# Nanobody variants against an actinomycete crystallin

The target is a crystallin from Actinomycetes, possibly one domain of a larger protein, and the binder is a 120-residue nanobody. All structures and binding outcomes here are computed, not measured.

Target sequence: MTGRRAATTLWRPTGPTELALVRELDWRAWPPRLPEQPIFYPVLNEDYAVRIARDWNVKHDGAGYVTRFDVDTEFLSRYPVRQAGGRTILELWVPAEELDEFNAHIVGEIQVVHEFP

Starting nanobody: QLQLVESGGGLVQAGGSMRLSCAASGTIDDYVVGWHRQAPGKQRELVAKILGDLPSYDDSVKGRFTISRDNTKNTVYLQMNSLKVEDTAVYYCAAHLYFNAMSSSAKYYWGQGTQVTVSS

A model of the two together, with the target as the first chain:
Amino acid sequence: MTGRRAATTLWRPTGPTELALVRELDWRAWPPRLPEQPIFYPVLNEDYAVRIARDWNVKHDGAGYVTRFDVDTEFLSRYPVRQAGGRTILELWVPAEELDEFNAHIVGEIQVVHEFP
Amino acid sequence: QLQLVESGGGLVQAGGSMRLSCAASGTIDDYVVGWHRQAPGKQRELVAKILGDLPSYDDSVKGRFTISRDNTKNTVYLQMNSLKVEDTAVYYCAAHLYFNAMSSSAKYYWGQGTQVTVSS
Repeated sequence: MTGRRAATTLWRPTGPTELALVRELDWRAWPPRLPEQPIFYPVLNEDYAVRIARDWNVKHDGAGYVTRFDVDTEFLSRYPVRQAGGRTILELWVPAEELDEFNAHIVGEIQVVHEFP
Repeated sequence: QLQLVESGGGLVQAGGSMRLSCAASGTIDDYVVGWHRQAPGKQRELVAKILGDLPSYDDSVKGRFTISRDNTKNTVYLQMNSLKVEDTAVYYCAAHLYFNAMSSSAKYYWGQGTQVTVSS
């Protein structure tokens, strides 16, 4: 019998402005994408998220953060895991129009687990 | 402002190949560059993107399309092989900073599009 289930851990590197919006949403949701931004990208590898936050977000946003959050595993099965180059670079492509439903399946709170000045 | 100009589209028979180019007016070293397509009556969809030298593909094109970049020419290419009628669409190049959708660097820069038509 399959009952309440497993959650899958995802990461997202981000900058100060998106993080402030996550804070305004009580650490429970990702903000809507801007109209020209068709995809929300969570990743499945913490080390990749660290590299992006440290090397890209710091450079372009002045600071970088790695967030961690859990999502219901059964819900996530609708999104194929995509390899973004190297073998340990795994991500999901969540269409912007599906982000509200995605947010409803976040388990617990979005946590900041790394910060880069 | 970064400007993107696509080229290389046209008419091709199913099973054929075509290469699209996206030329940028400035450096794209720090950008995610992607190819999106929009078929008539459908929403625009991402089919391939490249971050640095790390490509990613939608399942519908994986194994058939290859994205690549030449930073010395500020150009991104989409090599499309084994084309199918369902690949018919306007293909748009876009550039953006990957993980900061809500900041001052959240700008997407879009090209004007190039038509790809695959006939049976």

Numbering runs sequentially along each chain, not by an antibody scheme. The site includes a helical stretch from Y48 to D61, a loop region from P31 to Y41, and a second loop region from R82 to W93. Initially, the nanobody's CDR2 reaches from the helical stretch to that second region, while CDR3 spreads from target H60 and D61 to the first and on to T17 and L21. CDR1 and the framework add smaller contacts.

Each variant is compared with its parent, the best design up to that point.

## N100R

With N100R in CDR3, the nanobody is predicted to bind worse. The asparagine hydrogen-bonds to target D61. Arginine might seem a natural partner for that carboxylate, but the variant has no reliable pose, perhaps because the side chain is too long for the space. N100 stays.

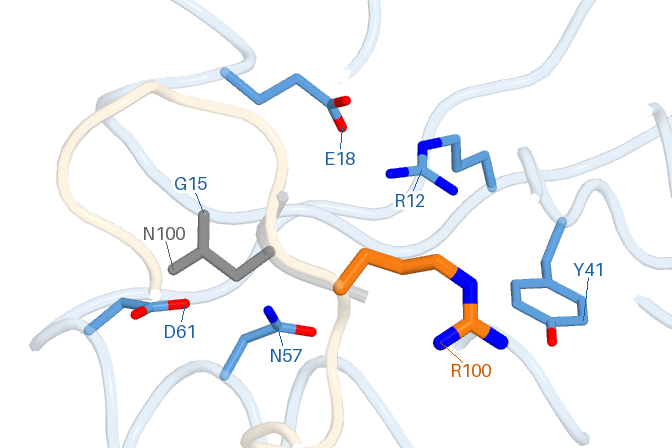
N100R laid onto the parent's pose, with the old side chain gray, the new one orange, and target residues including E18, N57 and D61 blue. Each close-up shows one of several predicted models, with close polar atoms joined by dashes; the text goes by what most predictions agree on, which may be fewer bonds.

## L51P

After L51P in CDR2, predicted affinity is lower. The leucine lies against target I52 and W56, whereas the proline variant cannot be placed with confidence. Proline probably gives up hydrophobic reach and may also distort the backbone, so L51 stays.

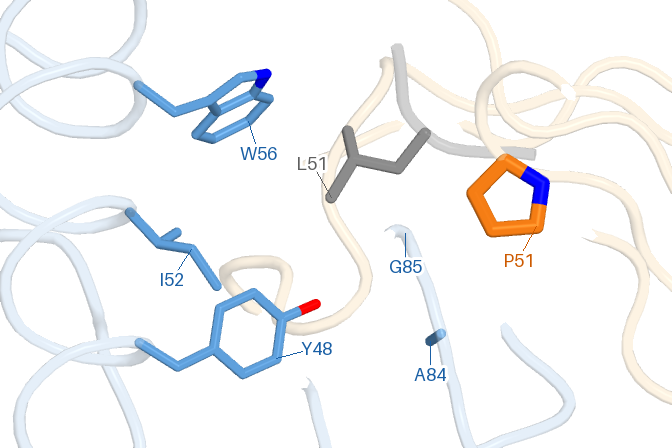
L51P beside target Y48, I52 and W56.

## D58Y

The D58Y variant is expected to bind less strongly. This CDR2 aspartate forms a salt bridge with target R82, which neutral tyrosine cannot reproduce. That is the likely cost, though there is no dependable model to inspect. The parent is unchanged.

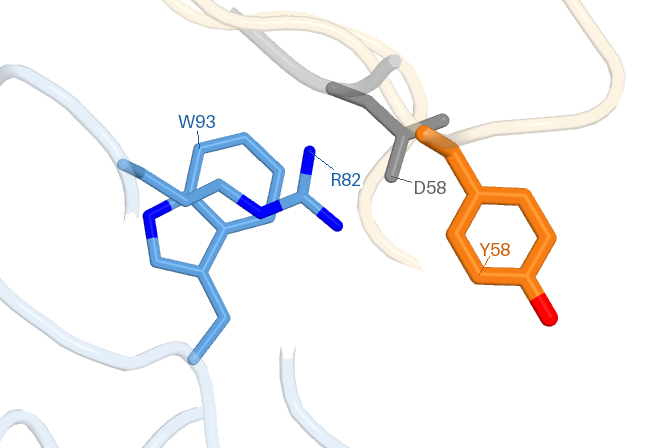
D58Y with target R82 and W93.

## F99G

Predicted binding with F99G improves. The CDR3 phenylalanine sits against target P13, Y41, V43 and I52, while glycine only grazes N57 and D61. Binder Y98 also loses its hydrogen bond to target E91. These losses do not explain a gain; possibly glycine lets the loop adopt a less strained shape. F99G is carried forward.

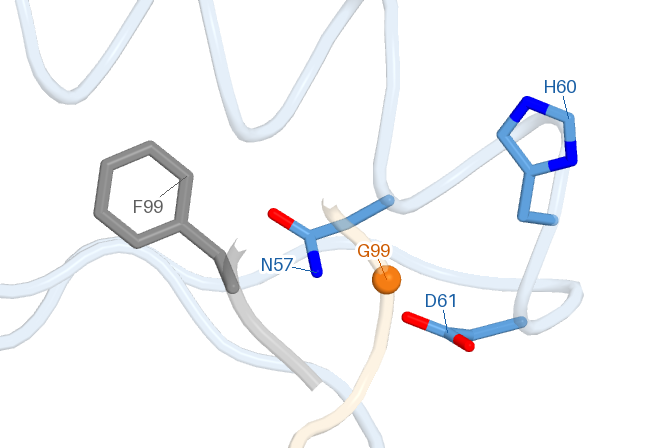
F99G, with the old binder laid onto the new pose, near target N57, H60 and D61.

## Y108E

For Y108E, computed affinity is sharply down. The tyrosine, late in CDR3, rests on target E36, Q37 and P38, and no convincing pose emerges without it. Glutamate removes the ring and would put negative charge beside E36, either of which could hurt. Y108 stays.

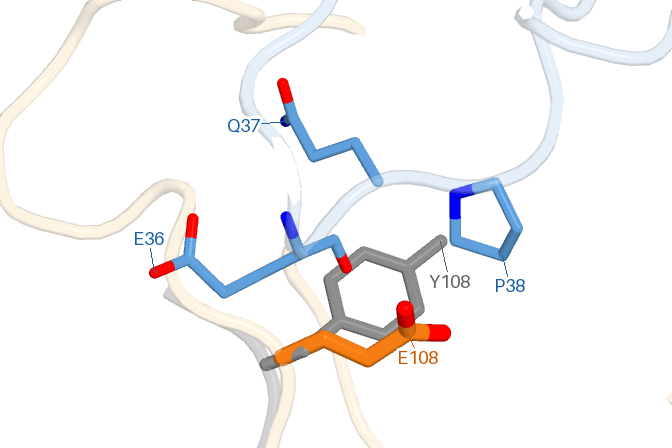
Y108E against target E36, Q37 and P38.

## S56Y/N100H

With S56Y/N100H in place, the nanobody is predicted to bind far worse. In the parent, S56 of CDR2 hydrogen-bonds to target E91 and touches W93, while N100 of CDR3 contacts target D61. The variant has no reliable pose. Both rings could crowd these polar contacts, but their effects cannot be separated, and neither is kept.

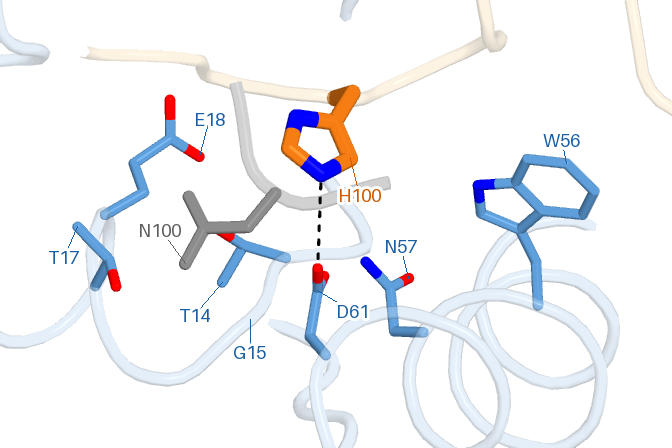
The N100H substitution among target residues including E18, N57 and D61.

## N100F

After N100F, modelled affinity is lower. Phenylalanine gives up the asparagine's contact with target D61 and merely brushes R12, R33 and Q37. Over in CDR2, binder L51 and L54 lose contact with target I52 and I89, respectively. Taken with the arginine result, this suggests that the position suits a compact polar residue. N100 stays.

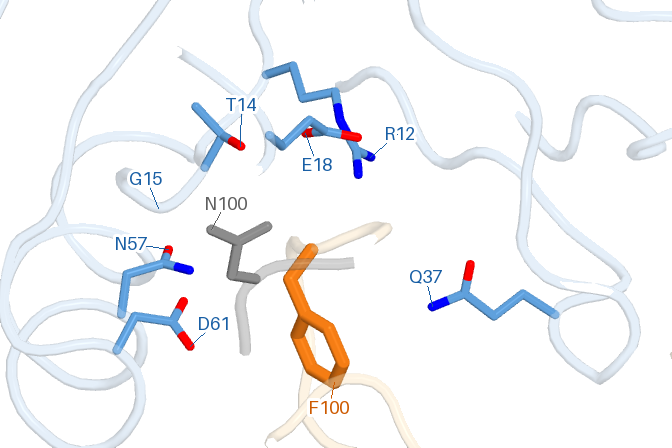
N100F with target residues including R12, Q37 and D61.

## P55N

The P55N variant is predicted to bind more strongly. The CDR2 proline makes a main-chain hydrogen bond with target G85, while asparagine sits lightly along Q83, A84 and G85. Binder L51 also loses its packing against target I52, and binder S56 against W93. The contacts offer no clear explanation, although replacing proline frees the backbone and supplies an amide NH. P55N joins the parent.

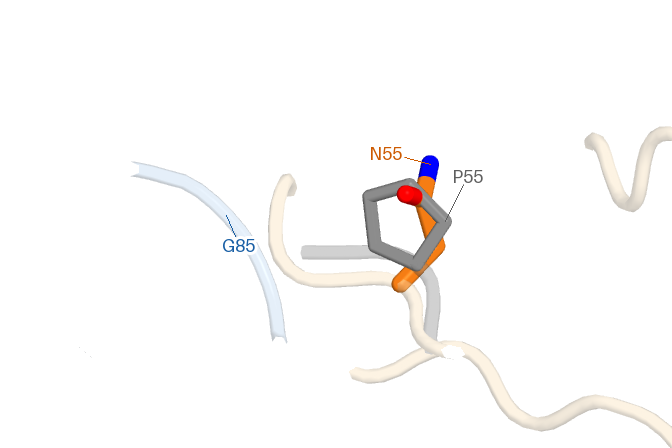
P55N next to target G85.

## Y98P

Computed binding with Y98P improves. In the current parent this CDR3 tyrosine contacts target P13 and I52; proline keeps I52 and trades P13 for W56. Proline rings sit well against aromatic side chains, and this one may also steady the loop beside binder G99. The substitution is carried forward.

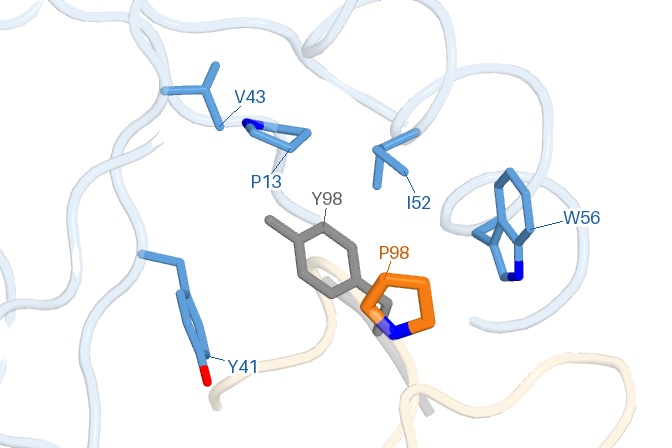
Y98P with target P13, Y41, V43, I52 and W56.

## L51K

L51K sends predicted affinity steeply down. Leucine rests on target W56, whereas lysine only skims Y48 and I52. Binder N55, S56 and N100 lose their hydrogen bonds to target A84, E91 and D61, respectively, although framework H36 gains a contact with target P38. A charge on this hydrophobic patch seems to unsettle the wider interface. L51 stays.

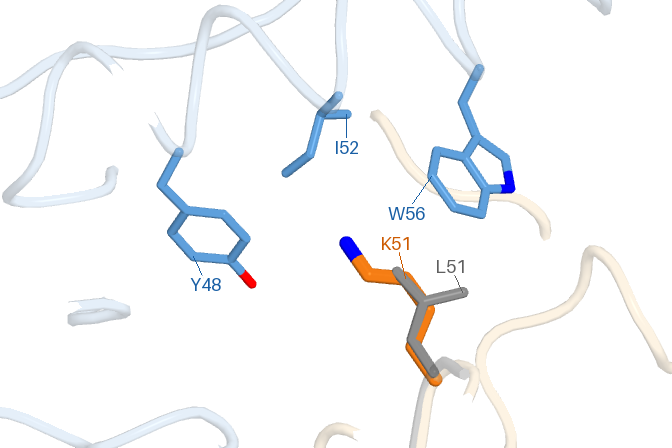
L51K near target Y48, I52 and W56.

## G52D

With G52D in CDR2, the nanobody is expected to bind better. Glycine makes no consistent contact, but aspartate forms a salt bridge with target R51 and leans against W56. The gain plausibly comes from giving a positive charge on the helix a partner without sacrificing an existing side chain. G52D is kept.

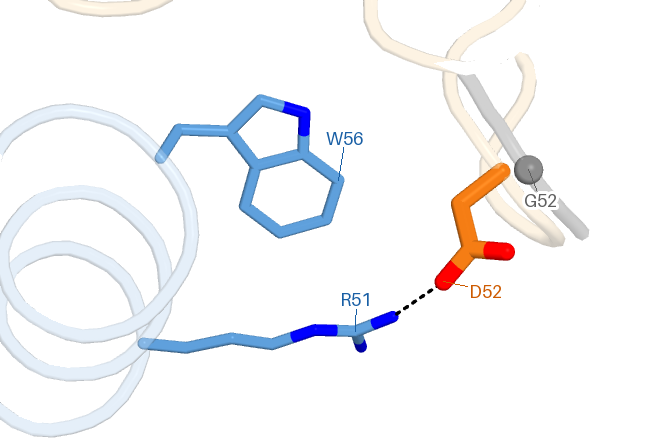
G52D with target R51 and W56.

## Y108E on the G52D parent

After Y108E on this newer parent, predicted affinity is much lower. The tyrosine still covers target E36, Q37 and P38, and the glutamate variant again cannot be placed reliably. The intervening substitutions appear not to have eased the dependence on this contact, and Y108 stays.

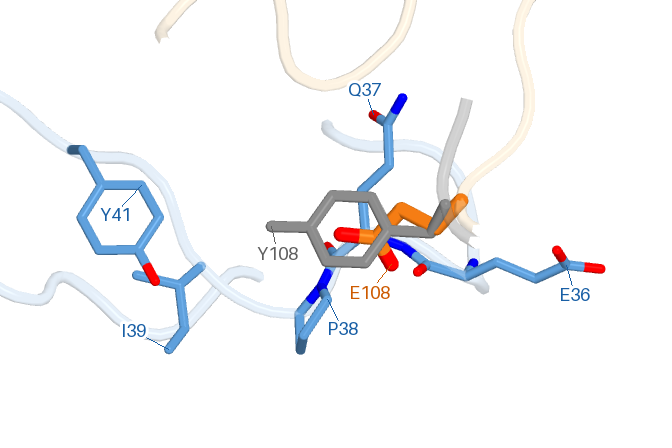
Y108E laid onto the parent's pose, beside target E36, Q37, P38, I39 and Y41.

## A101Q

The A101Q variant is predicted to bind about as strongly as its parent. The CDR3 alanine touches target E18, while glutamine reaches D61 and hydrogen-bonds to it. That bond may only repay the cost of desolvating and ordering a flexible side chain. The parent keeps alanine.

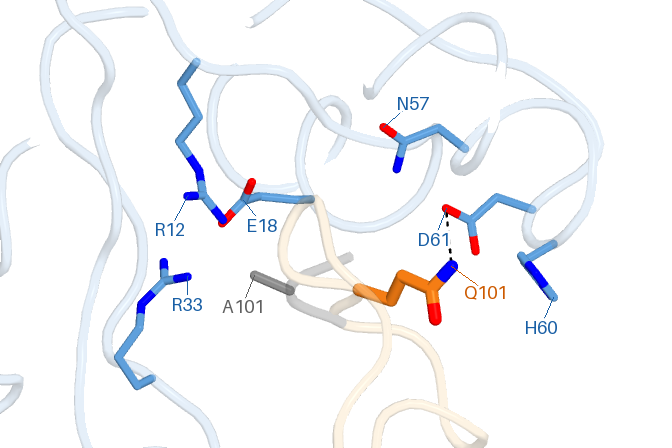
A101Q among target residues including E18, R33 and D61.

## Y108K

Modelled binding with Y108K worsens greatly. Lysine retains the tyrosine's contacts with target E36 and P38 but loses Q37, and the backbone hydrogen bond from binder N55 shifts from target A84 to G85. Since either charge fares badly, the missing aromatic surface is a better common explanation than repulsion from E36. Y108 stays.

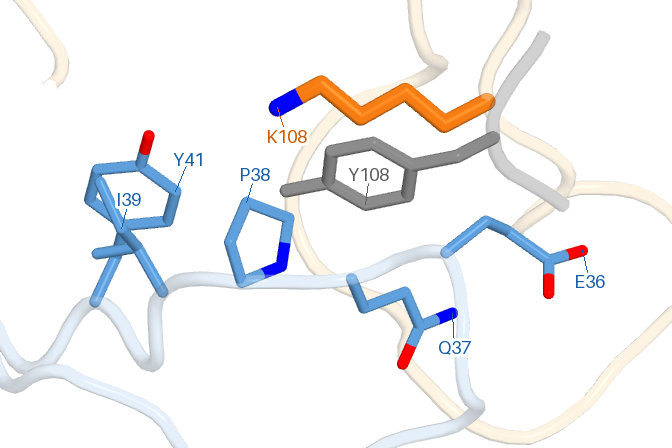
Y108K against target E36, Q37, P38, I39 and Y41.

## L97F

For L97F in CDR3, computed affinity is far down. Both side chains lie against target H60. Binder S103 gains a hydrogen bond to target D61, and binder S105 one to the H60 backbone, while binder G99 loses its backbone bond to target N57. The bulkier ring may shift the loop unfavorably, but the contacts do not account for so large a drop. L97 stays.

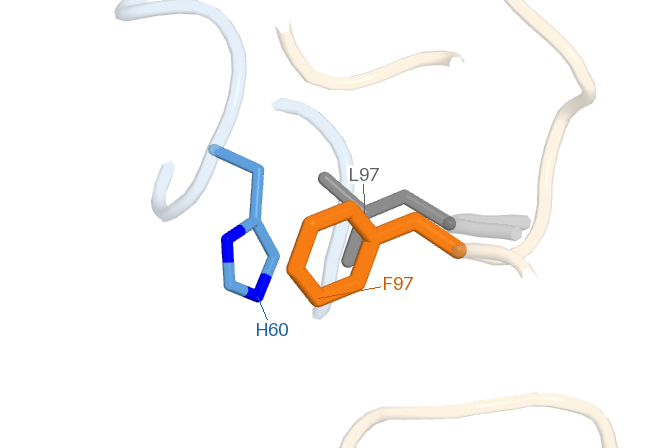
L97F beside target H60.

## Y57F/M102Y

With Y57F/M102Y in place, the nanobody is predicted to bind better. Position 57 in CDR2 only grazes target R82 and W93 with either ring. In CDR3, M102 by now contacts just target T17, whereas tyrosine spreads across T17, E18, L21, P31, P32 and L34, much of which methionine covered in the starting design.

The tyrosine also makes a backbone hydrogen bond to target T17 and bonds to the main chain of P32, and binder S103 gains a hydrogen bond to target D61. The visible change centers on position 102, but neither substitution is tested alone, so the credit belongs to the pair. Both are carried forward.

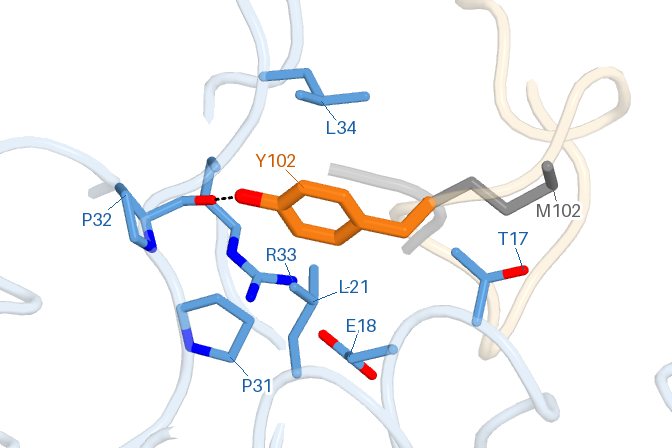
The M102Y substitution with target T17, E18, L21 and P31 through L34.

## L51V

After L51V, expected affinity is much lower. Valine scarcely reaches target W56, on which leucine rests. Binder D53 also loses a salt bridge with target R51, and binder L54 comes away from target Y48 and A84. Hydrophobicity alone seems insufficient here, with leucine's length and shape probably helping to seat the loop. L51 stays.

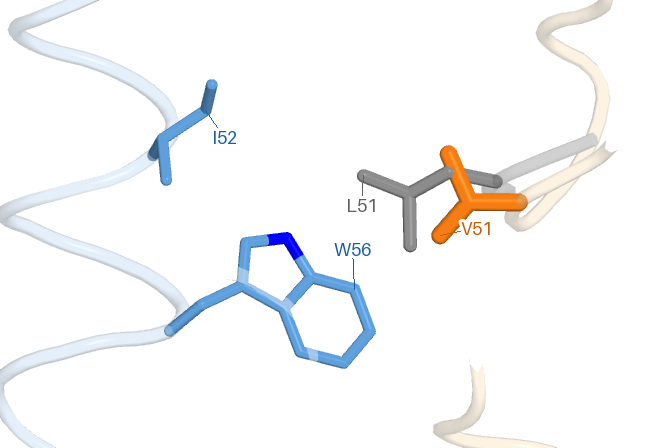
L51V near target I52 and W56.

## L54D

The L54D variant is predicted to bind far less strongly. This CDR2 leucine nestles among target Y48, R51, A84 and I89. Aspartate keeps I89 and forms a salt bridge with R51, but binder D53 loses its own bridge to that arginine. The variant thus appears to give up hydrophobic packing merely to exchange one ion pair for another. L54 stays.

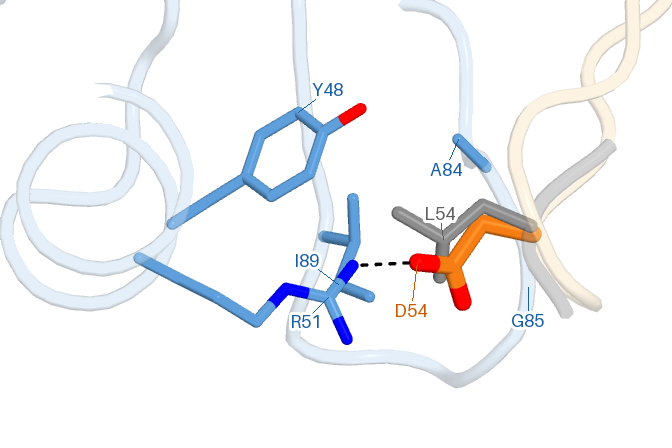
L54D among target Y48, R51, A84, G85 and I89.

## The best design

The highest-ranked design is G52D/P55N/Y57F/Y98P/F99G/M102Y. It is predicted to bind far better than the starting nanobody, and its interface is modelled with confidence.

Final sequence: QLQLVESGGGLVQAGGSMRLSCAASGTIDDYVVGWHRQAPGKQRELVAKILDDLNSFDDSVKGRFTISRDNTKNTVYLQMNSLKVEDTAVYYCAAHLPGNAYSSSAKYYWGQGTQVTVSS

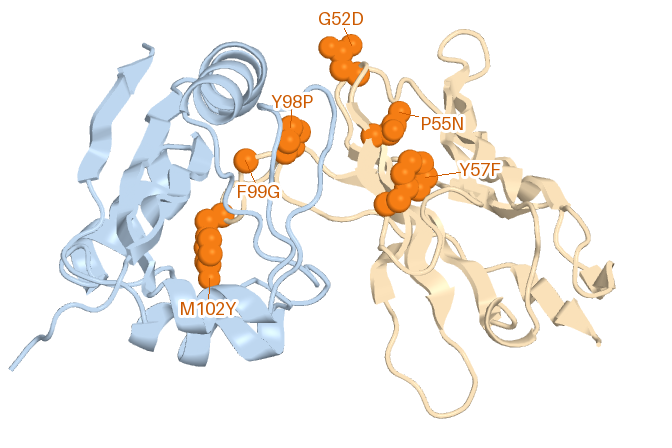
The whole final complex, with the target pale blue, the binder pale orange, and side chains that differ from the start as orange spheres.

## What this target wants from a binder

In CDR2, the predictions favor well-fitted leucines flanked by complementary charges. Binder L51 rests on target W56, and binder L54 sits among target Y48, A84 and I89. Around them, binder D52 and D53 pair with target R51, and binder D58 with target R82. Asparagine is preferred to proline at 55, where the final backbone hydrogen-bonds to target A84.

In CDR3, they favor leucine at 97 against target H60, proline at 98 against I52 and W56, glycine at 99, and a compact asparagine at 100 facing D61. Binder Y108 supplies a ring over the target's E36 to P38 loop. Binder Y102 covers the patch around target L21 and P31, though it is supported only together with F57.

Other contacts appear in both the first and final models but are untested: binder D30 with target K59 and H60, binder K49 with target E91, and framework L46 with target I39, Y41 and W93.

The predictions argue against either charge at binder position 108, proline, lysine or valine at 51, aspartate at 54, tyrosine at 58, and bulkier residues at 97 or 100. A new hydrogen bond or salt bridge is not enough by itself to improve predicted binding, especially when it comes at the expense of existing packing.